User: The target is a rhodanese domain-containing protein from the plant order Poales, possibly just one domain of it.

Target sequence: MASTATSSSDKEQALPTIDADQAHALLSSGHGYVDVRMQEDFDKGHSPGARNVPYYLSVTPQGKEKNPRFVEEVAALFGKDDVFIVGCNTGNRSRFATADLLNAGFKNARNLQGGYRSFLQSANQQPAQEP

Starting minibinder, 94 residues: SKEKEIIERMGLSEEAEDFAKLIEKINKTKSEDIRTMIIDDFVDNNPTENPTVHKVYYLIYLFAKKKINLEELVKELEKLLKEVEKEMKRLGLQ

What is the binding site like?

Expert: The target offers a loop running from Val59 through Pro61 to Lys64, along with Met38 and a polar stretch containing Asn89, Thr90 and Asn92. Its helices add acidic Glu40 and Asp41 and basic Lys44, Arg93 and Arg117. The binder meets this surface with helices 3 and 4. Every structure, gain, loss and neutral effect described here is computed rather than measured.

User: Should I expect Asp44Asn in the binder to boost binding?

Expert: No, expect a steep decline. Asp44, on helix 3, forms salt bridges with the target's Lys64 and Arg93. Asparagine is similar in size but neutral, and the mutant cannot be placed reliably on the target, which suggests that the charge matters. The starting sequence remains the working design.

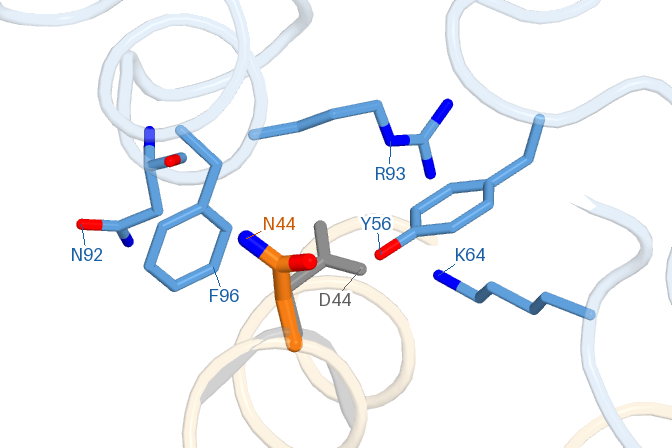
Asp44Asn is overlaid on the earlier pose near target Lys64 and Arg93, with the old side chain gray, the new one orange and target residues blue. Dashes in these pictures mark polar contacts in a single prediction; a bond that most other predictions lack is treated as absent in the text.

User: Tell me what Ile34Glu does to affinity for the target.

Expert: It raises predicted affinity. Ile34, on helix 3, only grazes the target's Arg117, whereas glutamate forms a salt bridge with it. An acid probably suits this positive neighbor better than a hydrocarbon does. The replacement joins the working design.

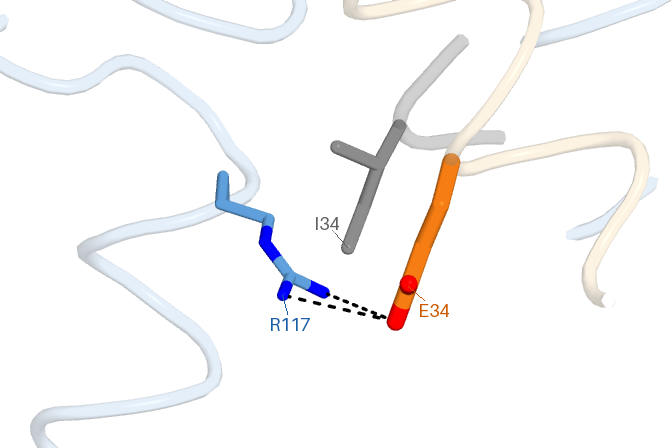
Ile34Glu is shown beside target Arg117.

User: Is the Val43Ser mutant a poorer binder than the working design?

Expert: No, it is predicted to be a better one. Val43, on helix 3, rests against the target's Lys64, and serine hydrogen-bonds to that lysine instead. The binder's Asp40 loses its salt bridge to the same lysine, but the exchange appears worthwhile. Ser43 is carried forward.

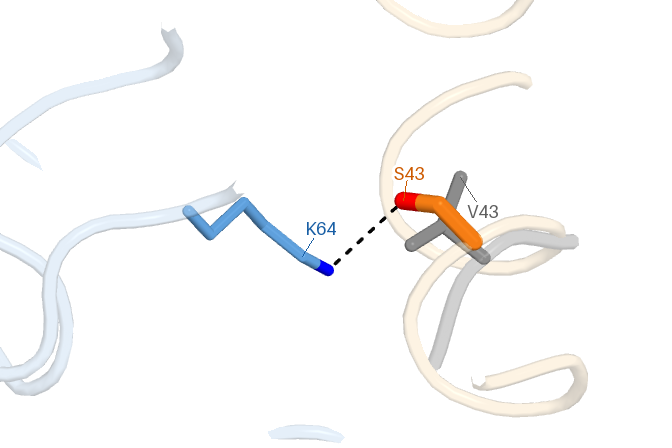
Val43Ser is shown beside target Lys64.

User: I need a binder at least as good as the working design. Does Tyr58Ile clear that bar?

Expert: No, it is predicted to fall far short. Tyr58, on helix 4, lies against the target's Val59, Thr60 and Pro61. With isoleucine, no dependable bound arrangement emerges. A shorter, branched side chain probably cannot cover the loop as the broad ring does.

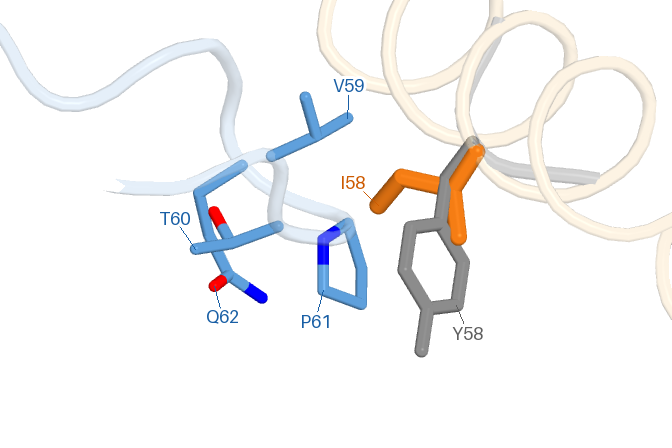
Tyr58Ile is overlaid on the earlier pose near target Val59, Thr60, Pro61 and Gln62.

User: Does the Tyr58Arg mutant lose or gain affinity?

Expert: It loses a great deal of predicted affinity, and its placement is also uncertain. Arginine has reach, but it is flexible and charged, plausibly a poor substitute for a ring against the target's valine and proline. Tyr58 stays.

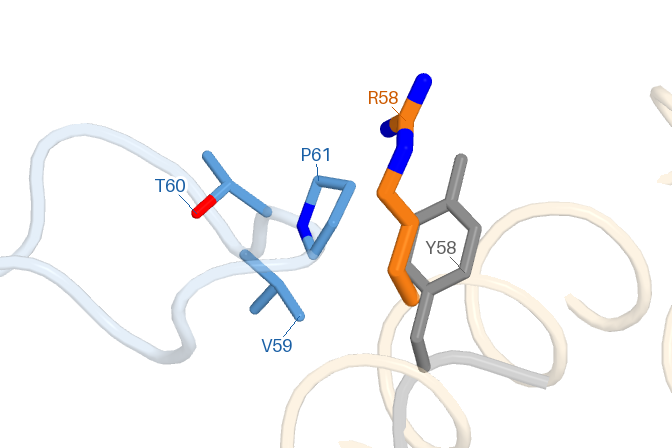
Tyr58Arg appears with target Val59, Thr60 and Pro61.

User: Should I expect Tyr61Lys to boost binding?

Expert: No, expect a large decline. In the working design, Tyr61 on helix 4 hydrogen-bonds to the target's Glu40 and sits against its Val59. Lysine makes only glancing contact with target Met38 and Val59 and forms no salt bridge to that glutamate, so it seems to replace neither role.

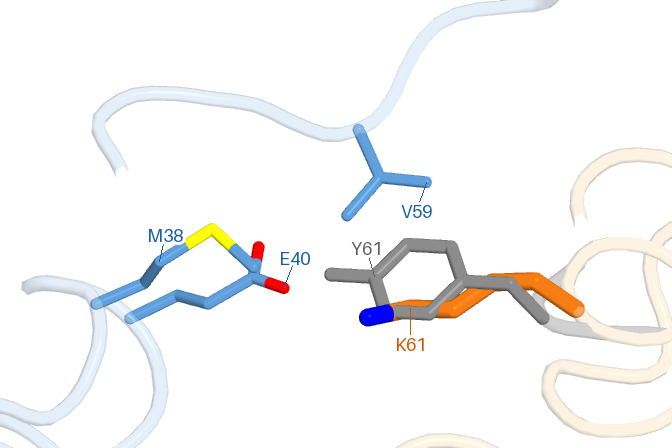
Tyr61Lys appears with target Met38, Glu40 and Val59.

User: Tell me what Ser43Arg does to affinity.

Expert: It lowers predicted affinity sharply. Arginine still touches the target's Lys64, but it trades serine's hydrogen bond for a positive charge next to another positive charge. The binder's Lys55 also loses contact with target Pro61. Repulsion and added bulk may both disturb the fit along this loop.

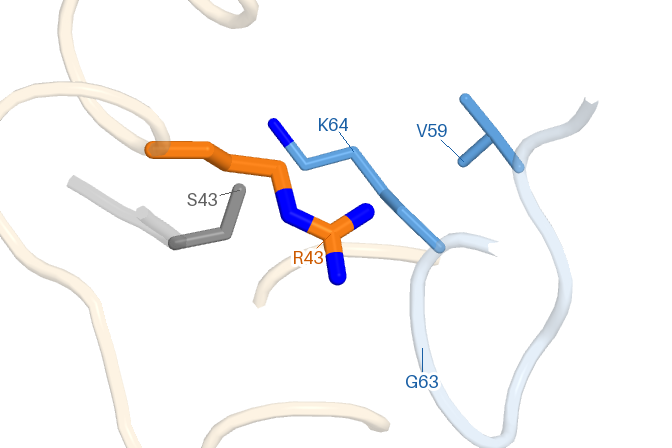
Ser43Arg is drawn with target Val59, Gly63 and Lys64.

User: Is the Pro51Met mutant a poorer binder than the working design?

Expert: No, it is predicted to be about equivalent. Pro51, on helix 4, skims the target's Pro61. Methionine settles against target Gln62, and the binder's Asn45 gains contact with target Asn92. These additions bring no clear benefit, so Pro51 stays.

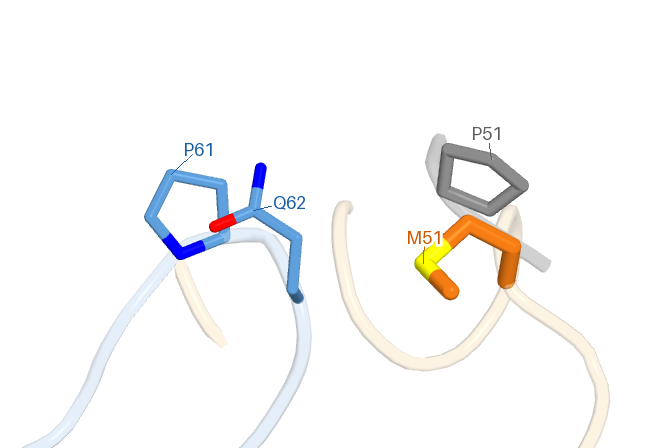
Pro51Met is drawn with target Pro61 and Gln62.

User: I need to at least match the working design. Does Asp40Ser manage that?

Expert: Yes, it roughly matches it in predicted binding. Asp40, on helix 3, forms a salt bridge with the target's Arg93 but also lies near the target's negative Asp41. Serine hardly reaches target Lys64 and Arg93. Losing an attraction and a repulsion together may cancel out. The working design keeps Asp40.

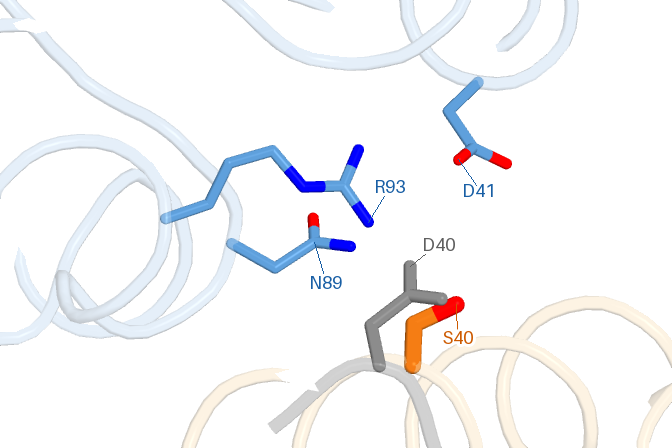
Asp40Ser is shown among target Asp41, Asn89 and Arg93.

User: Does Asp40Tyr lose or gain affinity relative to the working design?

Expert: It is predicted to lose affinity. Tyrosine gives up the salt bridge to target Arg93 and leans on target Met38 and Val59. Since serine loses that bridge without penalty, the likelier problem is fitting a bulky ring here.

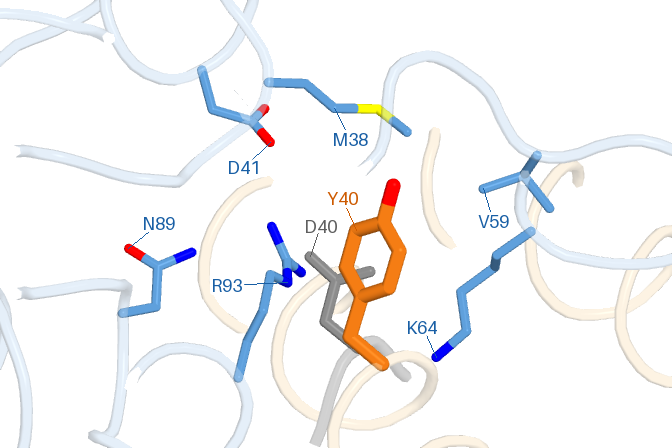
Asp40Tyr is shown among target Met38, Asp41, Val59 and Arg93.

User: Should I expect a boost from Lys55Glu?

Expert: No, expect a decline. Lys55, on helix 4, lies against the target's Pro61, which glutamate scarcely reaches. The binder's Asp41 also loses a hydrogen bond to target Thr90, although its Asp40 and Asp44 gain hydrogen bonds to target Asn89 and the Arg93 backbone, respectively. Lysine's longer hydrocarbon stem may suit the proline better.

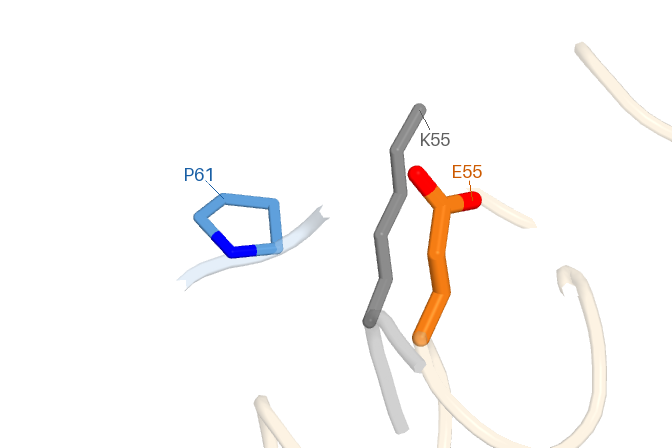
Lys55Glu appears beside target Pro61.

User: Tell me what Asp33Pro does to affinity.

Expert: It raises predicted affinity. Asp33, on helix 3, only brushes the target's Lys44, and proline makes no lasting target contact. The binder's Glu32 comes near the like-charged target Asp41, so the contacts do not explain the gain. Proline's restricted backbone might help shape this end of the helix, but that is conjecture. Pro33 enters the working design.

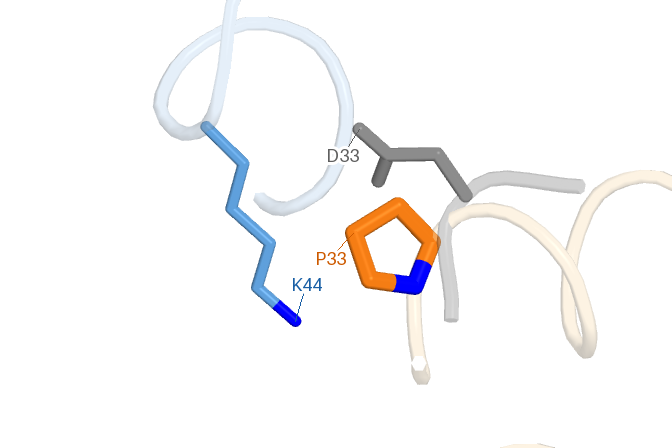
Asp33Pro appears near target Lys44.

User: Is the Met37Leu mutant a poorer binder than this working design?

Expert: Yes, it is predicted to be poorer. Met37, on helix 3, nestles against the target's Asn89 and Arg117. Leucine touches both and adds target Thr90, so lost contacts are not the explanation. Methionine's flexible, unbranched chain may simply fit better.

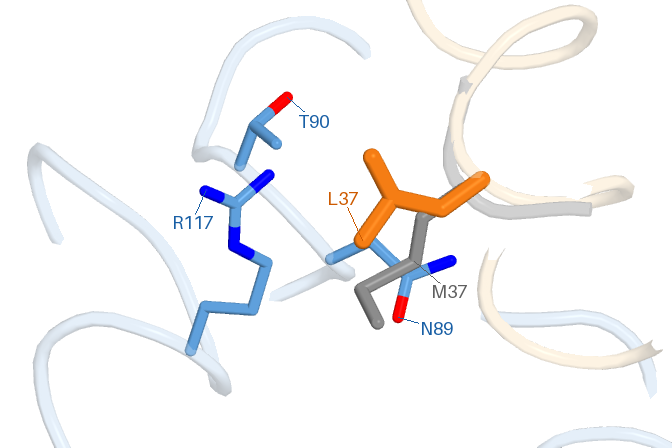
Met37Leu is drawn with target Asn89, Thr90 and Arg117.

User: Does Phe19Leu give a binder at least as good as the working design?

Expert: Yes, it is expected to bind about equally well. Position 19 is on helix 2, where neither side chain keeps contact with the target, and one hydrophobic residue replaces another. Phe19 stays.

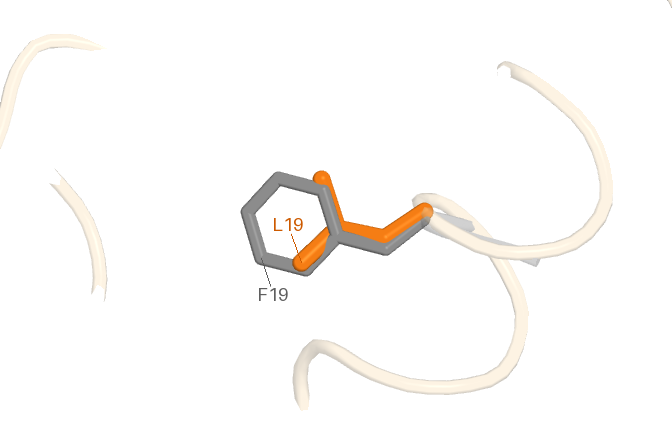
Phe19Leu is shown with no target residue close enough to draw.

User: With Pro33 now in place, does Asp40Tyr lose or gain affinity?

Expert: It again loses predicted affinity. Tyrosine exchanges the salt bridge to target Arg93 for contact with target Met38, Val59 and Lys64. The binder's Asp41 picks up that arginine, but salt bridges vanish between binder Glu32 and target Lys44, and between binder Lys65 and target Asp41. The ring appears to shift the interface unfavorably.

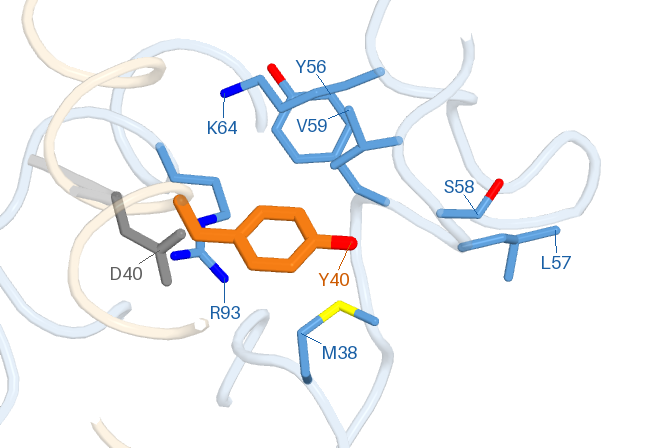
Asp40Tyr is shown among target Met38, Val59, Lys64 and Arg93.

User: Should I expect His54Leu to boost binding?

Expert: No, expect essentially no change. His54, on helix 4, rests on the target's Gln62 and Gly63, and leucine does likewise. Binder Asp40 gains a hydrogen bond to target Asn89, and binder Tyr57 meets target Val59, without evident benefit. His54 stays.

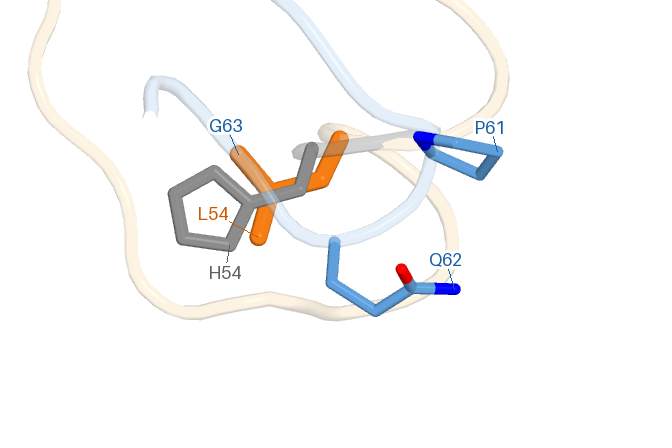
His54Leu appears with target Pro61, Gln62 and Gly63.

User: Tell me what His54Lys does to affinity.

Expert: It leaves predicted affinity about unchanged and is not adopted. Lysine also covers the target's Gln62 and Gly63, suggesting that filling this space matters more than ring shape or charge.

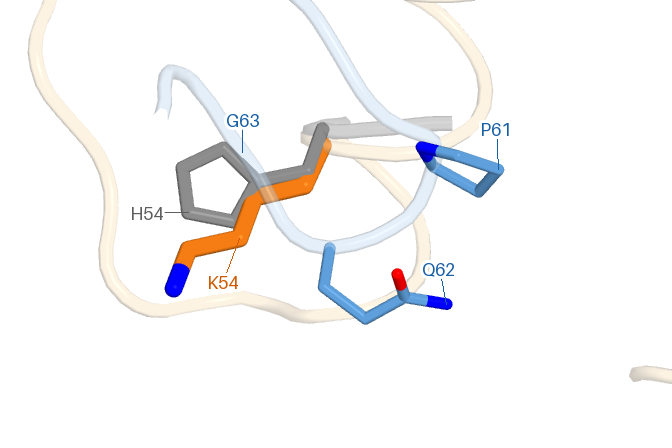
His54Lys appears with target Pro61, Gln62 and Gly63.

User: Is the His54Gly mutant a poorer binder than the working design?

Expert: Yes, poorer binding is predicted. Without a side chain, glycine loses the contacts with target Gln62 and Gly63 and only just reaches target Pro61. It may also loosen helix 4. A new hydrogen bond from binder Asp40 to target Asn89 apparently does not compensate.

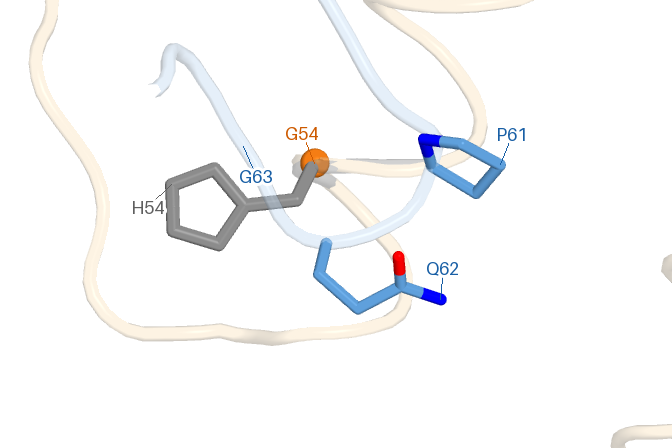
His54Gly appears with target Pro61, Gln62 and Gly63.

User: Which design is best overall?

Expert: The one carrying Asp33Pro, Ile34Glu and Val43Ser. It is predicted to bind far better than the start, with a confidently modelled interface.

Its sequence: SKEKEIIERMGLSEEAEDFAKLIEKINKTKSEPERTMIIDDFSDNNPTENPTVHKVYYLIYLFAKKKINLEELVKELEKLLKEVEKEMKRLGLQ

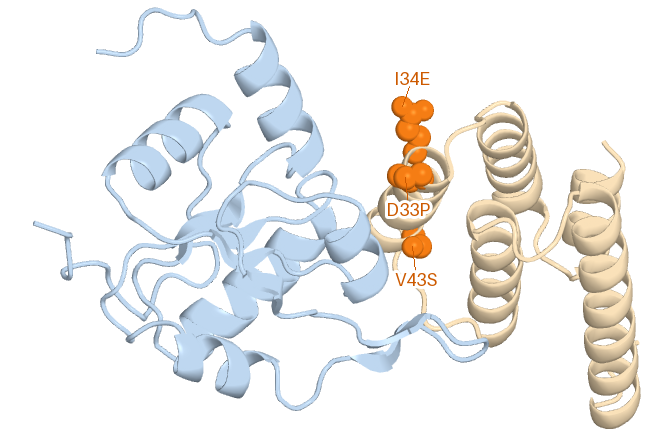
The whole complex shows the target in pale blue and the binder in pale orange, with side chains that differ from the start as orange spheres.

User: What does this target want from a binder?

Expert: On binder helix 3, the predictions favor an acid at 44 to pair with target Lys64 and Arg93, a small hydrogen-bonding residue at 43, and methionine over leucine at 37. They also favor proline at 33, for unclear reasons, and glutamate at 34, although its salt bridge to target Arg117 is not among the best design's steady contacts. Binder Asp41 and Asn45 hydrogen-bond to target Asn92, but no mutant tests them.

On helix 4, they favor tyrosines at 58 and 61 against the target's loop around Val59, and lysine over glutamate at 55. Position 54 accepts histidine, leucine or lysine, each large enough to reach that loop.

They argue most strongly against neutralizing binder Asp44, giving up either tyrosine ring, or putting arginine at 43, and also against tyrosine at 40 and glycine at 54. Additional contacts alone do not reliably improve predicted binding; charge and shape appear to need to suit the neighboring target surface as well.